# Reading a nanobody interface on a bacterial BppU domain

The surface covered on this target, a bacterial BppU N-terminal domain-containing protein, is built from strands and neighbouring loops. It mixes nonpolar side chains, charged groups and exposed backbone. The binder is a 115-residue nanobody.

Target sequence: MLKFTIKRGDTSPALRFALLPDSVSLAGAAVRFQMRARGGDTLIDRPADIQNLFEPAVVAHLWAQGDTETTGRYEAEFRVTYLDGSTETFPNLGFIEVFVTEDVPGLSG

Starting nanobody: QLQLVESGGGLVQAGGSMRLSCAASRNIDNYAMGWHRQAPGKQRELVAKILVLRIYYADSVKGRFTISRDNTKNTVYLQMNSLKVEDTAVYYCAAFNYFSAERYWGQGTQVTVSS

Here is the predicted structure of the unmutated complex.
Amino acid sequence: MLKFTIKRGDTSPALRFALLPDSVSLAGAAVRFQMRARGGDTLIDRPADIQNLFEPAVVAHLWAQGDTETTGRYEAEFRVTYLDGSTETFPNLGFIEVFVTEDVPGLSG
Amino acid sequence: QLQLVESGGGLVQAGGSMRLSCAASRNIDNYAMGWHRQAPGKQRELVAKILVLRIYYADSVKGRFTISRDNTKNTVYLQMNSLKVEDTAVYYCAAFNYFSAERYWGQGTQVTVSS
């Protein structure tokens, strides 16, 4: 299972993710980032940043203010809509597990 | 920062079997892992790649080679059966971090298949 960790309240690092295999191309594609609480409702559904079109394709979710305010375990994926209208979800099996972890009290400023 | 160390290479007769191992210096859960090879005077080529749940093989090795991983031991394996002289090459372990998009290579291990 793929795991990403960020501290509560942080907006860095971005959730950058390579879309494999290397044959994936995002030319003319649209990409959305979707994240939900485990067993819950979708909390984030926004356009993803495309950082590299191919070999490998690389996308990112740039955390906005408020995105990481609630600690917990989340499931995230990138949904691609290709130029021909076909769709694909990455990772192709399972999810990116996102852990929003607690700050050390008094050090977050 | 990830270090990869291959082992298990050597000399083997055609038709024989050999198992390569690749030990990683840290946890490999977030990595796509693979084996590549380079014969003298030829370009390095993909042999096998193991993603989280998907495995890919070069056509030339399908049915003869099996890639596997044991994440609890931070190790990737290549079981090579029915070896042919054309399998002679230096075999390299590769790792690719899904989040950083960084690629890492081992030093290589020589596999020599004698007729």
């Amino acid at each position: 299972m793929l795991k990403f960790t960020i501290k509560r309240g942080d907006t860095s690092p971005a959730l950058r993710f390579a879309l494999l295999p290397d044959s994936v191309s995002l030319a003319g594609a649209a990409v959305r980032f979707q994240m939900r609480a485990r067993g819950g409702d979708t909390l984030i559904d926004r356009p993803a940043d495309i950082q590299n079109l191919f070999e490998p394709a690389v996308v990112a979710h740039l955390w906005a203010q408020g995105d990481t305010e609630t600690t917990g375990r989340y499931e995230a994926e990138f949904r691609v809509t290709y130029l021909d209208g076909s769709t694909e979800t990455f990772p192709n099996l399972g999810f990116i597990e996102v852990f929003v972890t607690e700050d050390v009290p008094g050090l977050s400023g | 920062q990830l270090q990869l160390v291959e082992s298990g290479g050597g000399l083997v007769q055609a038709g024989g079997s050999m198992r390569l191992s690749c030990a990683a210096s840290r946890n490999i859960d977030n990595y796509a892992m693979g084996w590549h090879r380079q014969a003298p005077g030829k370009q390095r080529e993909l042999v096998a790649k193991i993603l989280v749940l998907r495995i890919y093989y070069a056509d030339s090795v399908k049915g003869r080679f099996t890639i596997s991983r044991d994440n609890t031991k931070n190790t990737v394996y290549l079981q090579m059966n029915s070896l042919k002289v054309e399998d002679t090459a230096v075999y390299y372990c590769a790792a690719f971090n899904y989040f950083s998009a960084e690629r890492y290579w081992g030093q290589g291990t020589q596999v020599t298949v004698s007729s």

Numbering is sequential along each chain and follows no antibody scheme. All structures and outcomes here are computational estimates, and none has been measured.

At the start, the binder's CDR3 loop rests Phe96, Tyr98 and Phe99 on a patch that includes target Leu2, Phe17 and Leu20. CDR2 meets the target loops around Pro21 and Leu93, with binder Lys49 forming a salt bridge to target Asp22, while CDR1 reaches target Lys3. Each candidate is made from and compared with the reference, the best design so far.

## Phe99Tyr and Ala101Trp

Problem: How do Phe99Tyr and Ala101Trp affect recognition of the target?

Solution: Predicted recognition suffers greatly, so the starting design remains the reference. Binder Phe99 sits among target Leu2, Lys3, Phe4, Leu15, Phe17 and Ile96, whereas binder Ala101 only grazes target Arg16 and Val58. The candidate has no reliable bound model. Either enlarged CDR3 side chain might crowd the interface, but their effects cannot be separated.

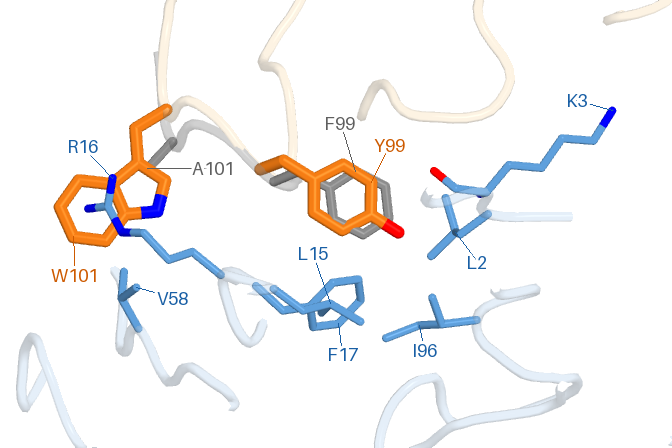
Phe99Tyr and Ala101Trp, with old side chains in gray, new ones in orange, and target residues including Arg16, Phe17 and Val58 in blue. These views use one predicted model apiece and draw its polar contacts as dashes; the text counts only contacts that most of the models share.

## Asn30Thr and Phe99Trp

Problem: Is the Asn30Thr, Phe99Trp candidate worth synthesizing for tighter binding?

Solution: No, it is predicted to bind far worse and is dropped. In CDR1, Asn30 hydrogen-bonds to the backbone of target Lys3. Threonine may not reach that partner, and tryptophan may overfill the space around binder Phe99, but the modelled placement is too uncertain to tell.

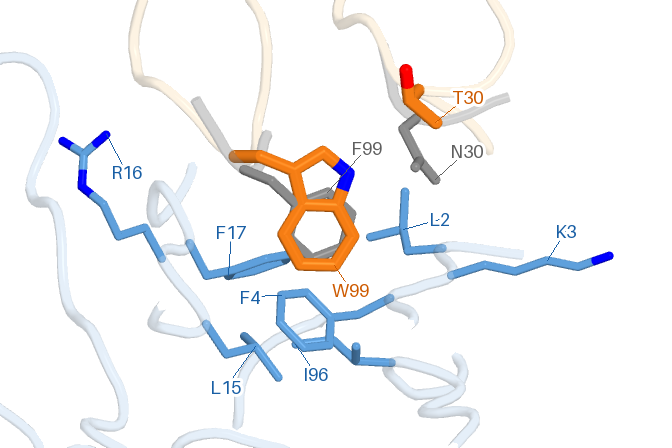
Asn30Thr and Phe99Trp with target Lys3, Phe4 and Phe17.

## Val52Leu

Problem: Does the Val52Leu candidate bind less well than the reference?

Solution: No, it is predicted to bind better and becomes the reference. Both side chains at this CDR2 position lie against target Leu2, and neighbouring binder Leu51 gains contact with target Pro21. Leucine's longer reach plausibly lets the loop settle more snugly on this nonpolar surface.

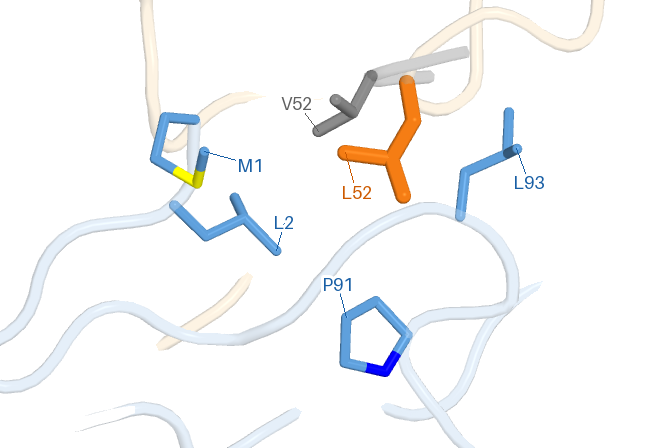
Val52Leu with target Met1, Leu2, Pro91 and Leu93.

## Leu51Met and Tyr98Trp

Problem: How is binding affected by Leu51Met with Tyr98Trp?

Solution: Negatively, in the prediction, so neither is kept. Binder Met51 retains target Leu20 but loses Pro21. Binder Trp98, like the tyrosine, touches target Leu2, Phe17 and Leu20 and forms a backbone-to-backbone hydrogen bond with target Ala18. Elsewhere, binder Arg54 loses its hydrogen bond to target Asn92. The visible losses are in CDR2, although either mutation could cause them.

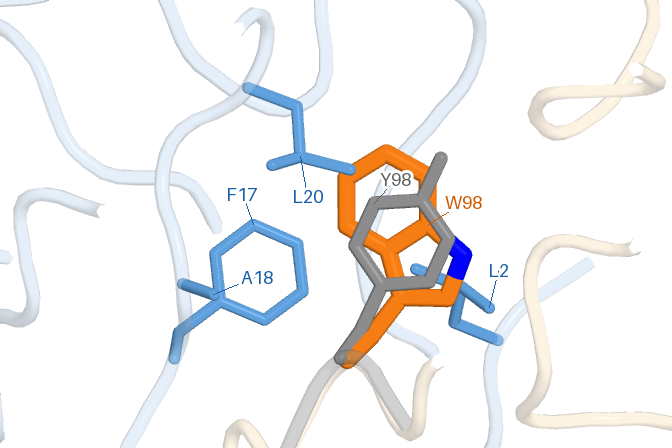
Tyr98Trp with target Leu2, Phe17, Ala18 and Leu20.

## Ala32Phe

Problem: Does Ala32Phe favour or disfavour binding?

Solution: It strongly disfavours predicted binding, and the reference stands. Ala32 in CDR1 only brushes target Leu20, and with phenylalanine there the binder cannot be placed dependably. A light contact need not mean spare room: the ring may collide with the target or displace the binder's own loops.

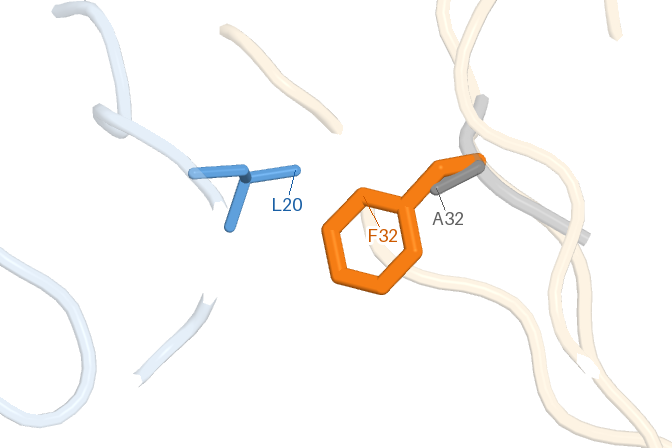
Ala32Phe with target Leu20.

## Asn30Ile

Problem: What does Asn30Ile do to recognition of the target?

Solution: Computed recognition suffers greatly, and the mutation is discarded. In the reference, binder Asn30 touches target Leu2 as well as bonding to the backbone of target Lys3. Isoleucine keeps the packing, but its hydrocarbon side chain cannot form the hydrogen bond. Since this mutation comes alone, it suggests that the bond is an important anchor.

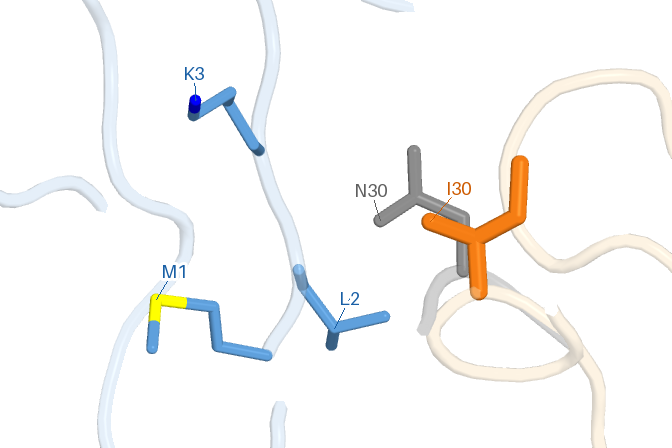
Asn30Ile with target Met1, Leu2 and Lys3.

## Ser100Asp

Problem: If the goal is tighter binding, is Ser100Asp worth making?

Solution: No, it is expected to bind worse, so serine stays. Ser100 in CDR3 has a backbone hydrogen bond with target Arg16, whereas aspartate makes no lasting contact. An acid near an arginine might seem attractive, but a salt bridge needs suitable geometry, which this position apparently does not offer.

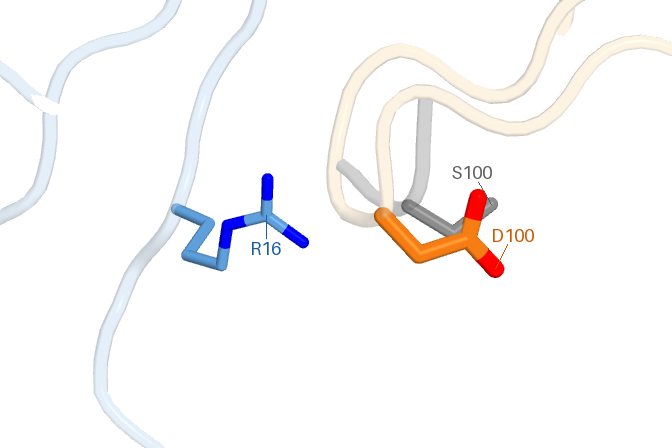
Ser100Asp with target Arg16.

## Leu53Ile, Arg54Lys and Tyr98Ala

Problem: Do Leu53Ile, Arg54Lys and Tyr98Ala make the nanobody bind less well than the reference?

Solution: Yes, far less well by prediction, and none is retained. In the reference, binder Leu53 leans on target Leu93, and binder Arg54 bonds to target Asn92. No trustworthy complex emerges for the candidate. Removing the Tyr98 ring from target Leu2, Phe17 and Leu20 is the most drastic change chemically, but the CDR2 mutations may contribute.

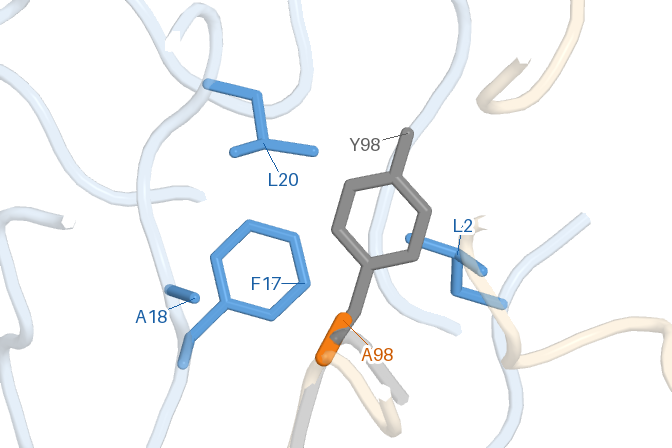
Tyr98Ala with target Leu2, Phe17, Ala18 and Leu20.

## Phe99Trp

Problem: How is binding affected by Phe99Trp alone?

Solution: Very negatively, according to the computation, so phenylalanine stays. Its close packing among target Phe4, Leu15, Phe17 and their neighbours gives way to an uncertain binding arrangement. Tryptophan is also aromatic, so its greater size or different shape is the likely difficulty. This mutation could by itself account for the earlier result with Asn30Thr.

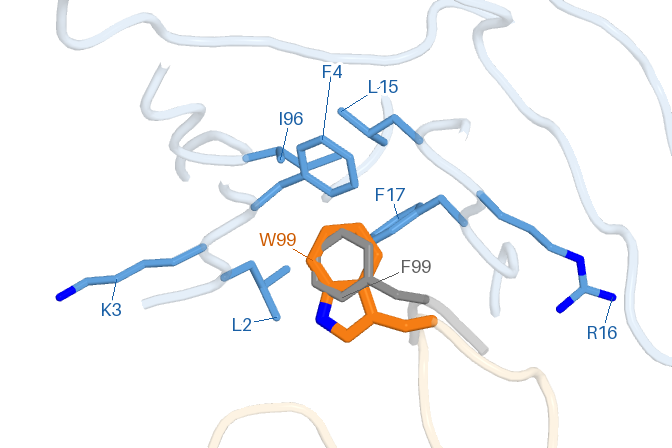
Phe99Trp with target Phe4, Leu15, Phe17 and Ile96.

## Leu52Val and Ser100Thr

Problem: Does pairing Leu52Val with Ser100Thr favour or disfavour binding?

Solution: It disfavours modelled binding and is set aside. Binder Val52 still meets target Leu2, but binder Leu51 loses target Pro21, reversing the earlier gain. Binder Thr100 merely skims target Arg16, without serine's backbone hydrogen bond. The return to valine may be enough to explain the decline, leaving threonine's share unknown.

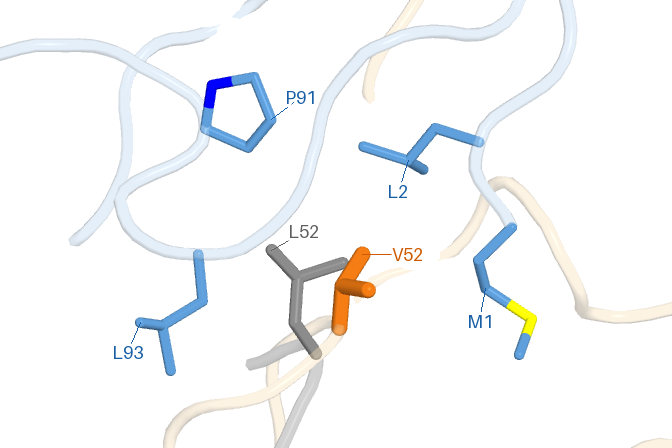
Leu52Val with target Met1, Leu2, Pro91 and Leu93.

## Asn30Arg, Tyr98Trp and Phe99Leu

Problem: What effect do Asn30Arg, Tyr98Trp and Phe99Leu have on recognition?

Solution: Recognition is predicted to suffer severely, and the reference is unchanged. The mutations alter both the side chain bonded to target Lys3 and the aromatic pair covering target Leu2 and Phe17. Arginine may be too long for that bond, and leucine may fill phenylalanine's space poorly, but there is no credible bound structure to check either idea against.

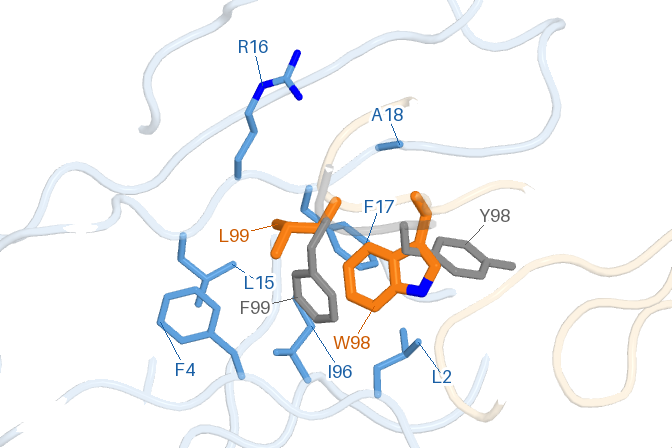
Tyr98Trp and Phe99Leu laid onto the earlier design's pose, with target Leu2, Phe4 and Phe17.

## Leu53Gln, Arg54His and Phe99Tyr

Problem: Is a candidate with Leu53Gln, Arg54His and Phe99Tyr worth synthesizing to tighten binding?

Solution: No, its predicted binding is far worse, and it goes no further. Binder Gln53 still touches target Leu93, but binder His54 loses the bond to target Asn92. Binder Tyr99 keeps most of phenylalanine's packing, losing target Leu2 while adding a hydrogen bond to the backbone of target Lys3.

Binder Leu52 also gains target Pro91, and binder Arg103 forms a salt bridge with target Asp22. These gains may be outweighed by the lost contacts and by the cost of moving polar groups from water onto nonpolar surface.

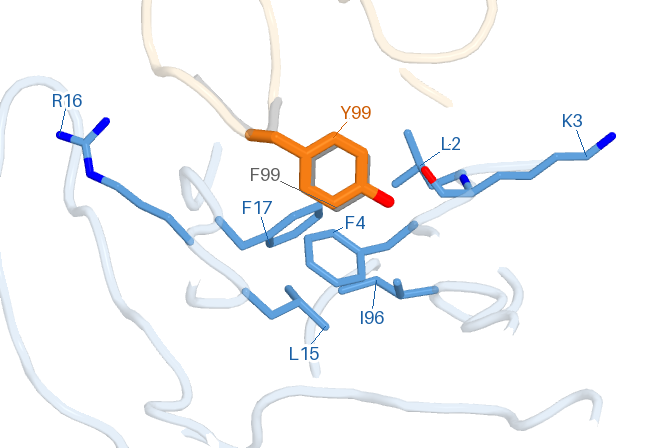
Phe99Tyr with target Leu2, Lys3, Phe4 and Phe17.

## Tyr98Leu

Problem: Does the Tyr98Leu candidate bind less well than the reference?

Solution: Yes, it is computed to bind far less well, so tyrosine stays. Leucine preserves the contacts with target Leu2, Phe17 and Leu20 and the backbone bond to target Ala18, although binder Leu51 loses target Pro21. The contacts hardly explain so large a drop. A broad, flat ring may cover this patch better and help support CDR2.

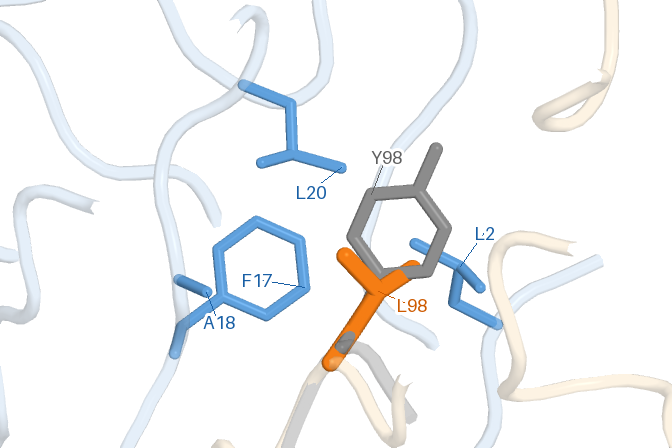
Tyr98Leu with target Leu2, Phe17, Ala18 and Leu20.

## Leu51Ile and Leu52Gly

Problem: How is binding affected by Leu51Ile with Leu52Gly?

Solution: Positively, in the model, and this candidate becomes the reference. Binder Ile51 keeps target Leu20 and Pro21 and adds a backbone hydrogen bond to target Asn92. Binder Gly52 gives up target Leu2 and only grazes target Asn92 and Leu93.

Binder Leu53 now packs against target Asn92 and makes a backbone hydrogen bond with it, while binder Arg54 loses its own bond there. Binder Tyr56 picks up target Pro21. Glycine's flexibility may let the backbone approach differently, but neither mutation is tested alone.

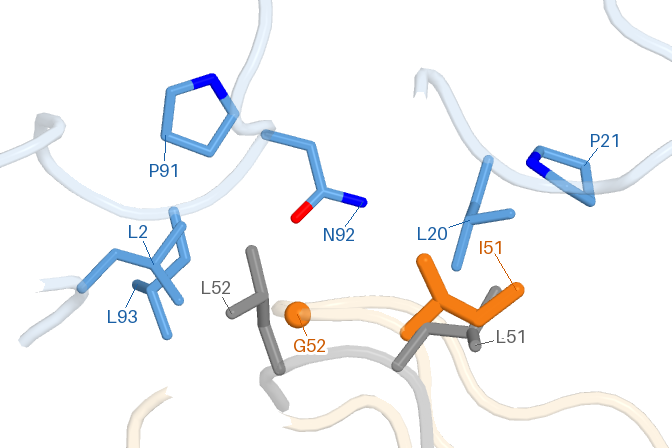
Leu51Ile and Leu52Gly with target Leu20, Pro21, Asn92 and Leu93.

## Ile51Ala and Phe99Gln

Problem: Do Ile51Ala and Phe99Gln together favour or disfavour binding?

Solution: They heavily disfavour predicted binding and are not carried forward. The binder finds no convincing position on the target. Alanine removes most of the side chain covering target Leu20 and Pro21, while glutamine offers a polar amide to target Phe4, Leu15 and Phe17. Either could undermine the hydrophobic packing.

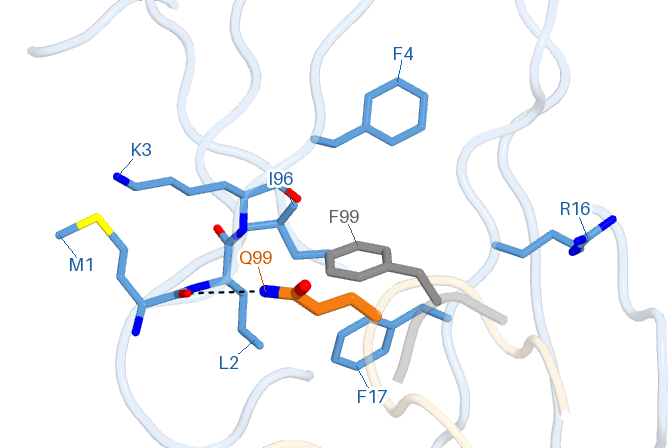
Phe99Gln with target Leu2, Phe4, Phe17 and Ile96.

## Gly52Leu, Ile55Pro and Ala101Val

Problem: How do Gly52Leu, Ile55Pro and Ala101Val affect recognition?

Solution: Predicted recognition improves, and all three enter the reference. Binder Leu52 now lies against target Leu2, Pro91 and Leu93. Binder Val101 packs against target Arg16 and Val58, where alanine only brushed the latter. The added packing appears to outweigh the loss of the contacts that binder Ile51 and Leu53 made with target Asn92.

Binder position 55 has no persistent target contact before or after. Proline might stiffen CDR2, but no single mutation can be credited.

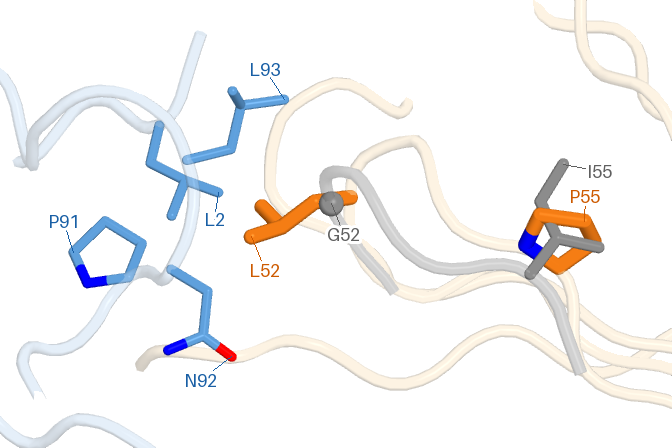
Gly52Leu and Ile55Pro with target Leu2, Pro91, Asn92 and Leu93.

## What this target wants from a binder

The best design carries Leu51Ile, Val52Leu, Ile55Pro and Ala101Val relative to the start. It is predicted to bind far better than the starting nanobody, with a confidently modelled interface.

Final sequence: QLQLVESGGGLVQAGGSMRLSCAASRNIDNYAMGWHRQAPGKQRELVAKIILLRPYYADSVKGRFTISRDNTKNTVYLQMNSLKVEDTAVYYCAAFNYFSVERYWGQGTQVTVSS

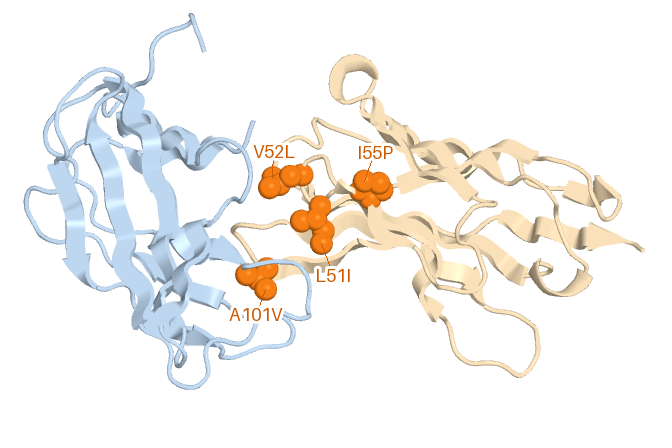
The whole final complex, with the target pale blue, the binder pale orange and side chains that differ from the start as orange spheres.

The predictions favour an aromatic core in CDR3: Phe99 among target Phe4, Leu15, Phe17 and Ile96, and Tyr98 across target Leu2, Phe17 and Leu20, its backbone paired with target Ala18. Binder Phe96, never varied, packs beside them. In CDR1, they favour Asn30 for its hydrogen bond to the target backbone.

Around this core, they favour medium-sized aliphatic side chains: binder Ile51 on target Leu20 and Pro21, binder Leu52 and Leu53 by target Leu93, and binder Val101 on target Arg16 and Val58. Support for binder Ile51, Pro55 and Val101 comes only from combined mutations, and position 52 also accepts glycine alongside Ile51.

In the binder, the predictions argue against isoleucine at 30, phenylalanine at 32, leucine at 98, tryptophan at 99 and aspartate at 100. Every candidate that replaces Asn30, Tyr98 or Phe99 has worse predicted binding, so these are the residues to preserve while exploring the packing around them.